Designing a minibinder against a Paraburkholderia response regulator

The surface we are covering, on a response regulator from Paraburkholderia, is a largely hydrophobic helix face and the loops beside it, with acidic residues around the edges. Our binder lays two helices across it. Every structure and binding outcome here is a prediction, with no measured affinity behind it.

Here is the target: MPARPEQTAETLALGPVRLLLVDDNQDALMSLGILLELEGHSVTTASSGRDAIRLMTEARPEVAIIDVGMPDVDGFDVARAVRSDRHLDHVVLVALTGYAVESDKSRALAAGFDYHLTKPLSLERLQYILANRTGGKLGGLV

And here is the 68-residue starting binder: SNMSREEIKREARRLIRQLDRALLLFMQEKQREHEGTGSGRRKREIVREAVAAYREWVRRVRALQRLL

Folding the sequences together gives this model.
């Protein structure tokens, strides 16, 4: 029964990560936020693209997980803002896209996201992304 | 369709309640450890169960999405 927080960083010994979660759906923010905090990460949440852009400098996340389908300032707008600021070049951007919205995948890559995942977010895939962030330039699974 | 979407919403709210309780229990166990009466094994069990609940929720949502 090796179920434990250490399983999530199983091969790469991942320490705490500063995460920003961006989604206008409060249920999504709460559920994923609580889970990631239980796994030992530092989690900041934003419920709008405007707040997300502000928090990139205030919370200094290492990885931002961004729902692209937000109203007004959407996730693509956030990614473009981040990529236009040299002080934020280091932030790993993960797009969360809807299950049936394949065109968002291509748009996410064009907007400067480093990774994309479909909703609901797979912990296994996120763990690979976080591990690659600390393991150097691996062309790993995603 | 509408039934499946409502079921997804209900499952999300159930998951949130499970995770809120897990966080509460985790913080209580942290406090017990600080007082010398807690257990690191108990904390790991709480996290394990929270992760399992989330994984089960993902499986159920994806199954419902395939019907939509």
């Amino acid at each position: 029964m090796p179920a434990r927080p250490e399983q999530t960083a199983e091969t790469l010994a991942l320490g705490p990560v500063r995460l920003l979660l961006v989604d206008d759906n409060q249920d999504a923010l709460m559920s994923l936020g609580i889970l990631l905090e239980l796994e030992g990460h530092s989690v900041t949440t934003a419920s709008s693209g405007r707040d997300a852009i502000r928090l990139m400098t205030e919370a200094r996340p290492e990885v931002a997980i961004i729902d692209v389908g937000m109203p007004d300032v959407d996730g693509f707008d956030v990614a473009r803002a981040v990529r236009s600021d040299r002080h934020l070049d280091h932030v790993v951007l993960v797009a969360l896209t809807g299950y049936a919205v394949e065109s968002d995948k291509s748009r996410a890559l064009a907007a400067g996201f480093d990774y994309h995942l479909t909703k609901p977010l797979s912990l296994e895939r996120l763990q690979y992304i976080l591990a690659n962030r600390t393991g150097g330039k691996l062309g790993g699974l995603v | 369709s509408n039934m499946s979407r409502e079921e997804i919403k209900r499952e999300a709210r159930r998951l949130i309640r499970q995770l809120d309780r897990a966080l509460l229990l985790f913080m209580q166990e942290k406090q017990r450890e600080h007082e010398g009466t807690g257990s690191g094994r108990r904390k790991r069990e709480i996290v394990r169960e929270a992760v399992a609940a989330y994984r089960e929720w993902v499986r159920r949502v994806r199954a419902l999405q395939r019907l939509l």

The binder's first helix initially lies along the target's D27, M30, S31, I34 and L38. Its second runs from the target's L38 and L35 toward L123, P120 and Y99. A script chooses the changes, and each step is built on, and compared with, the best design so far.

1. We begin with V47W and R55Q. The binder's V47 rests on the target's L38, and R55 forms a salt bridge with the target's E124. The variant ranks far worse, and the model cannot place it reliably. Tryptophan may be too bulky for a valine's space, although the loss of arginine could also contribute.

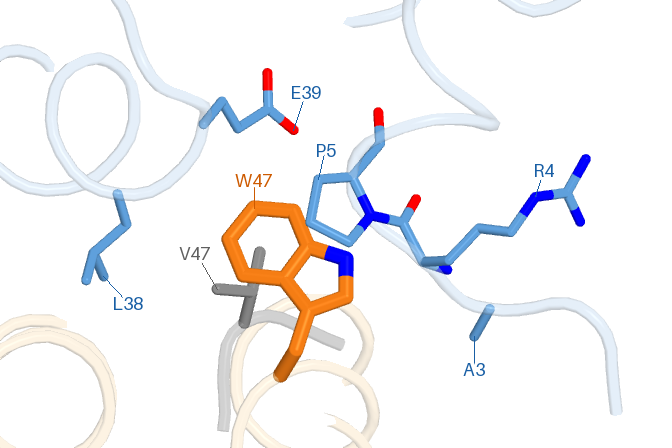
V47W overlaid on the earlier pose near the target's L38 and E39, with the old side chain gray, the new one orange and target residues blue. The close-ups each come from a single predicted structure, whose polar contacts are dashed; some don't hold up in repeat predictions, and the text doesn't count them.

2. Q28L replaces a first-helix glutamine that has no regular contact with the target. Predicted binding is much weaker, and no dependable binding arrangement emerges. The contacts offer no explanation, and we keep the starting design.

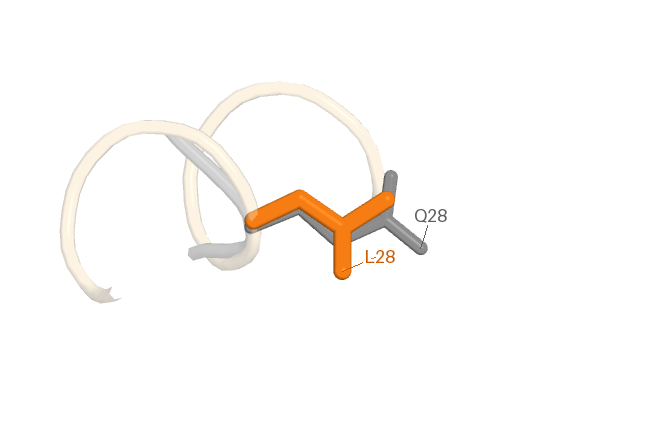
Q28L overlaid on the earlier pose, with no target residue near enough to draw.

3. K9E and Q31R alter two first-helix residues, neither steadily touching the target. This design ranks better, so both changes carry forward. The new side chains make no lasting target contact either, which leaves the gain unexplained and the credit undivided.

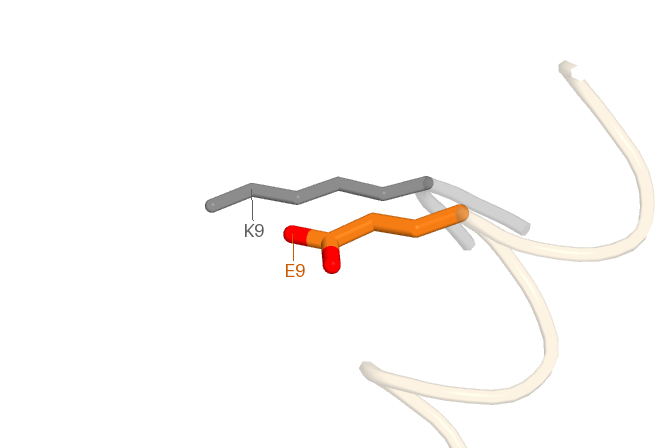
K9E, with no target residue close enough to show.

4. Now come M3G, H34F and V47T. The binder's M3 and H34 have no consistent target contact, while V47 sits against the target's L38. The variant is predicted to bind far more tightly, and we keep all three. G3 stays out of the interface, but F34 now leans on the target's L38, and T47 both touches that leucine and hydrogen-bonds to its backbone.

The pose also shifts. The binder's R21 and L24 engage the target's D27, replacing the binder's I16 there. Its L23 moves from the target's I34 to S31, which the binder's L19 leaves. Covering a leucine while satisfying its backbone is plausibly favorable, but no single change is isolated.

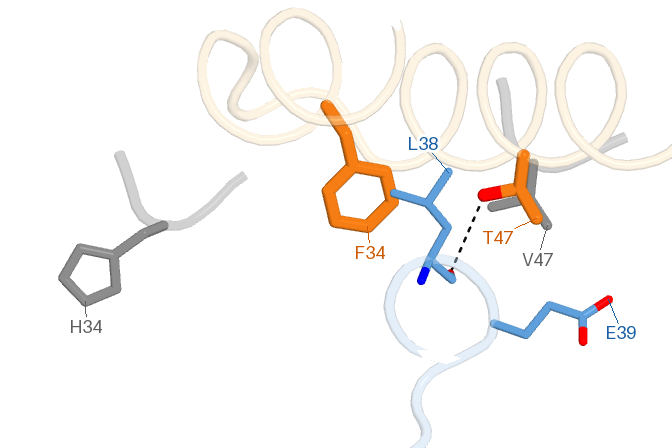
V47T and H34F beside the target's L38 and E39.

5. R55G removes the second-helix side chain that pairs with the target's E124. The ranking hardly moves, so we keep arginine. Glycine makes no steady contact, suggesting that this salt bridge adds little, as is common when water competes for the charges.

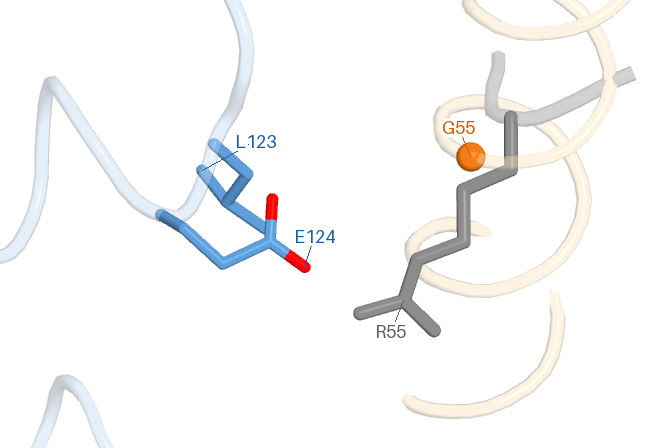
R55G near the target's L123 and E124.

6. Next is R31K. In the current pose, the binder's R31 lies against the target's I34 and forms a salt bridge with E37. Predicted binding is about the same, and arginine stays. Lysine reproduces both interactions, presumably because it also offers a hydrocarbon stem with a positive tip.

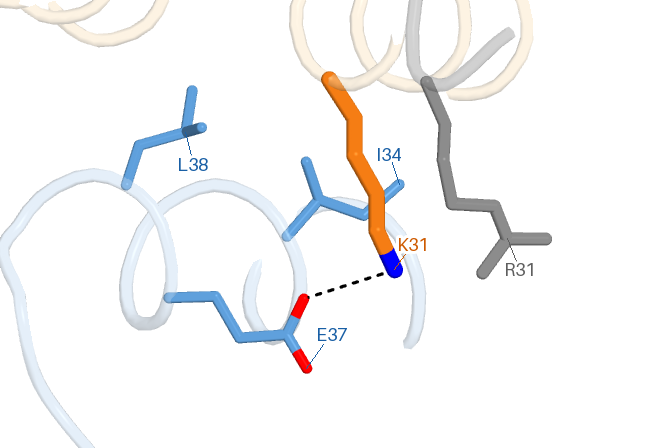
R31K with the target's I34, E37 and L38.

7. This step combines R31Y, A50E and V51A. The binder's R31 contacts the target's I34 and E37. On the second helix, A50 grazes the target's L35 and L38, and V51 grazes L35, E39 and L123. By the model, this variant is far less likely to bind, and its placement is uncertain. Putting glutamate beside two leucines could be costly, but the new tyrosine or the trimmed valine might also be responsible. We discard all three.

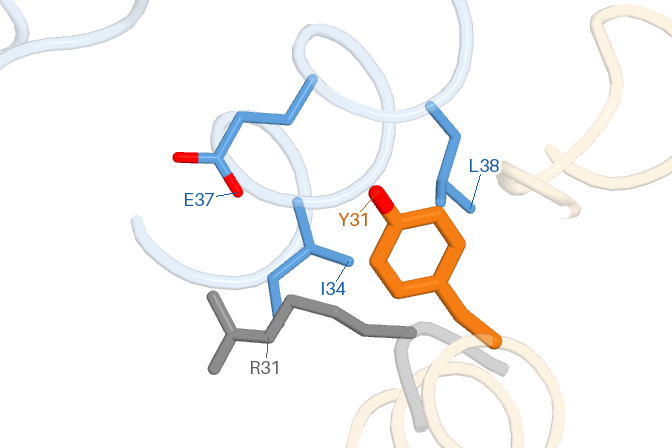
R31Y overlaid on the earlier pose near the target's I34, E37 and L38.

8. W57Y swaps a second-helix tryptophan that rests on the target's A28 and P120. Predicted binding is stronger, and this becomes the best design so far. Tyrosine keeps the proline contact and gives up the alanine. The binder's D20 gains a hydrogen bond to the target's N25, while its M27 and Y54 gain packing on the target's L35 and L121, respectively. The binder's R31 loses its salt bridge, and its R62 stops packing on the proline. Perhaps the smaller ring lets both helices settle more comfortably.

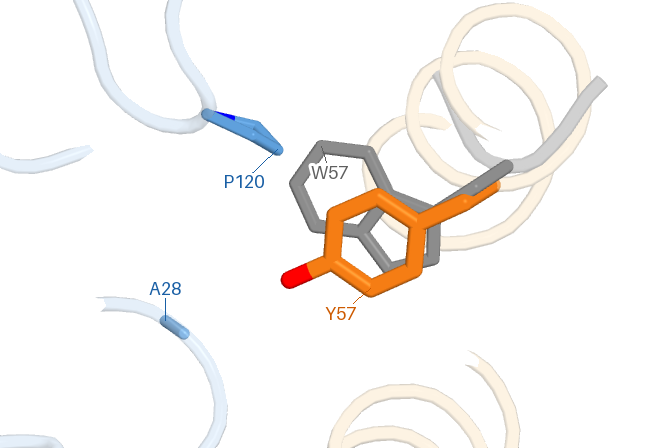
W57Y beside the target's A28 and P120.

9. Consider Q28E, F34Y and R62Q. The binder's Q28 brushes the target's I34, F34 covers the target's L38, and R62 hydrogen-bonds to the backbone of the target's P120. The ranking is essentially level, and none is kept. E28 remains marginal, and Y34 still covers the leucine, suggesting that either ring serves. Q62 trades the hydrogen bond for packing on the proline, which the binder's Y57 no longer contacts.

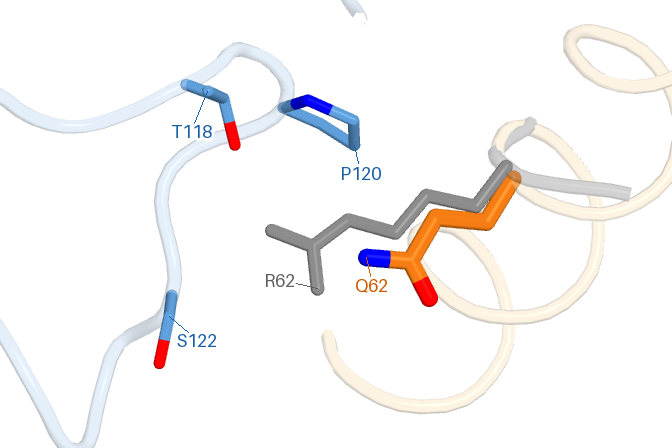
R62Q near the target's T118, P120 and S122.

10. V61A shortens a second-helix residue lying against the target's P120. The model sees little difference, so valine stays. Alanine still reaches the proline, and the extra methyl groups of valine appear dispensable.

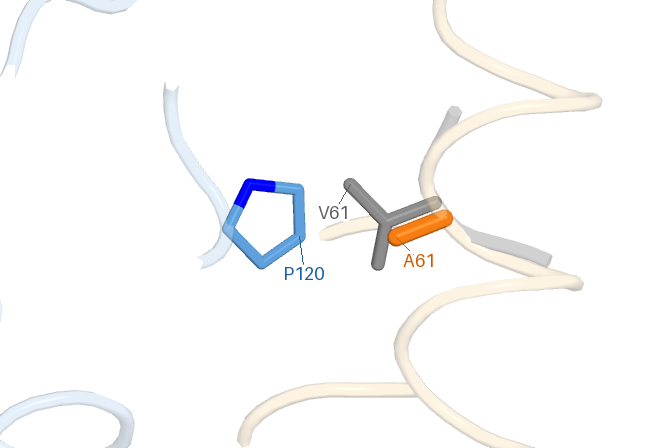
V61A next to the target's P120.

11. Here we have R55N and Q65D. The binder's R55 pairs with the target's E124, while Q65 lies on the target's Y99 and hydrogen-bonds to the K119 backbone. Predicted binding holds roughly steady, and we move on without them. N55 only skims the target's L123, which the binder's V51 now packs against. D65 keeps the tyrosine contact but loses the hydrogen bond. Neither lost polar interaction looks essential.

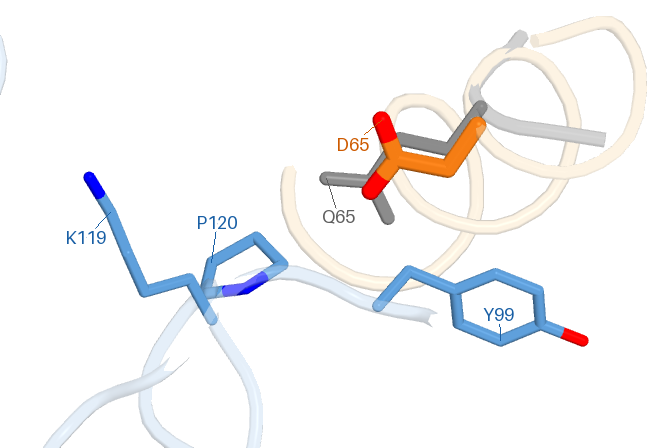
Q65D with the target's Y99, K119 and P120.

12. R31Q restores the original glutamine where the binder's arginine now just rests on the target's I34. It ranks about the same and is not adopted. Glutamine maintains that contact, so positive charge seems unnecessary here in the present design.

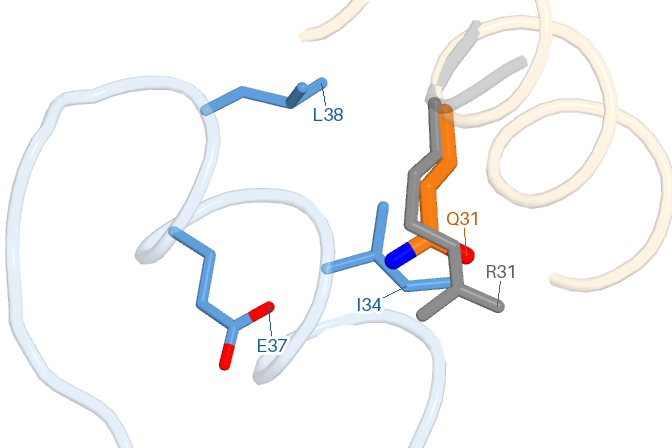
R31Q near the target's I34, E37 and L38.

13. R62Y replaces the arginine that hydrogen-bonds to the backbone of the target's P120. The variant is about as likely to bind, by the model, and we retain arginine. Tyrosine finds no regular partner, which suggests that this position contributes little.

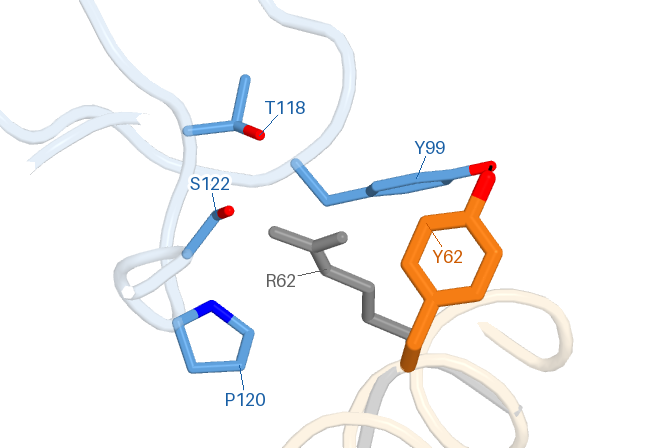
R62Y near the target's Y99, T118, P120 and S122.

14. D20E, L24K and K30L all fall on the first helix. The binder's D20 hydrogen-bonds to the target's N25. L24 lies on the target's D27 and M30, with a backbone hydrogen bond to S31, and K30 grazes the target's L38. Predicted binding barely changes, and the set is dropped. E20 and K24 preserve the old contacts, K24 adds a salt bridge to the target's D27, and L30 makes no steady contact.

Meanwhile, the binder's R21 loses its own bridge to that aspartate. Its Q28 and L68 pick up the target's M30 and Y99, while its M27 and Y54 let go of the target's L35 and L121. Gains and losses may simply cancel.

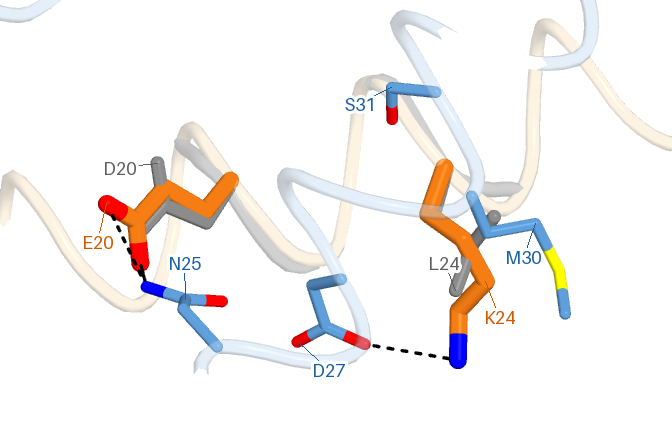
L24K and D20E, with the old binder overlaid on the new pose, beside the target's N25, D27, M30 and S31.

15. R21H alters the first-helix arginine that forms a salt bridge with the target's D27. The ranking is much the same, so arginine remains. Histidine lies against the aspartate and hydrogen-bonds to it, apparently an adequate substitute for the charge pair.

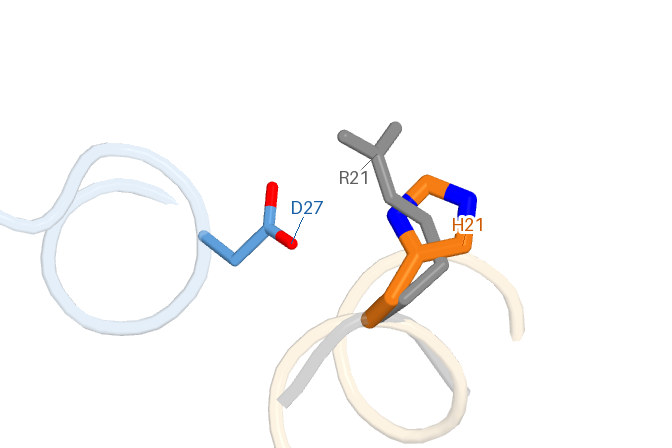
R21H beside the target's D27.

16. V61T puts a hydroxyl into the side chain resting on the target's P120. Predicted binding is essentially unchanged, and valine stays. Threonine, similar in shape, keeps the contact, so this spot seems to tolerate some polarity.

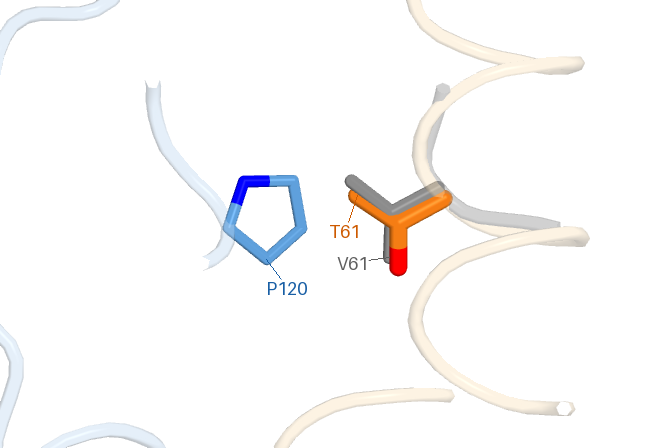
V61T against the target's P120.

17. Q28L and V61K change binder residues that brush the target's I34 and rest on its P120, respectively. The pair ranks about level and is not kept. L28 packs on the isoleucine, and K61 still meets the proline, probably through its stem. The binder's R62 gains packing on that proline, Y57 loses it, and Y54 loses packing on the target's L121. Q28L alone ranked far worse in step 2, so its effect apparently depends on the surrounding sequence or pose.

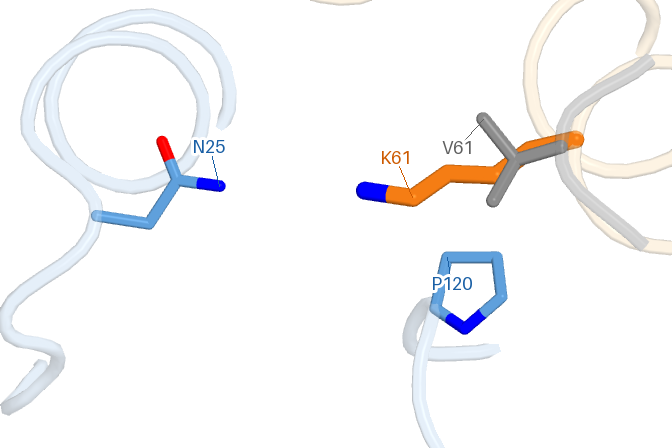
V61K near the target's N25 and P120.

The best design overall comes from step 8. It carries M3G, K9E, Q31R, H34F, V47T and W57Y, ranks far better than the start, and has a confidently predicted interface.

Its sequence is: SNGSREEIEREARRLIRQLDRALLLFMQEKRREFEGTGSGRRKREITREAVAAYREYVRRVRALQRLL

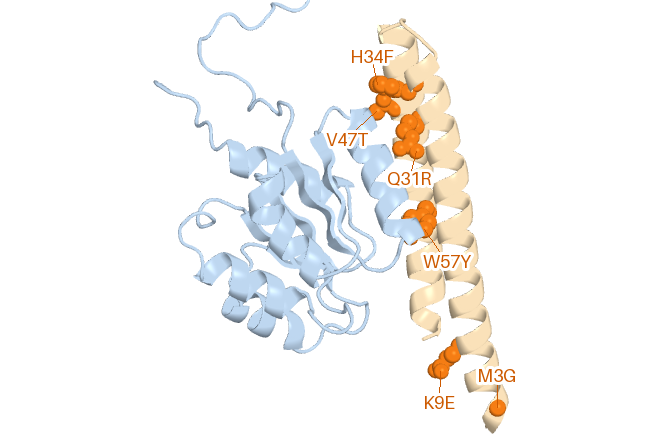
The whole final complex, with the target pale blue, the binder pale orange and the changed side chains as orange spheres.

So what does this target want? The predictions favor covering its hydrophobic helix face. Binder residues L23, L24 and M27 lie along the target's D27 to L35. At the target's L38, the favored pairing, never tested separately, is an aromatic ring at binder position 34 and a small hydrogen-bonding threonine at 47. The binder's Y54, never varied, spans the target's L32, L35, L121 and L123. At the target's P120, tyrosine is favored over tryptophan at binder position 57, flanked by V58 and a tolerant position 61.

The polar edge is more forgiving in the model. Binder position 21 accepts arginine or histidine opposite the target's D27, position 31 takes arginine, lysine or glutamine, and the polar bonds from 55, 62 and 65 appear dispensable. The predictions argue for caution with bulk at 47 and with the combination of tyrosine at 31, glutamate at 50 and alanine at 51, though those changes were only tried in groups. Leucine at 28 is risky in some settings.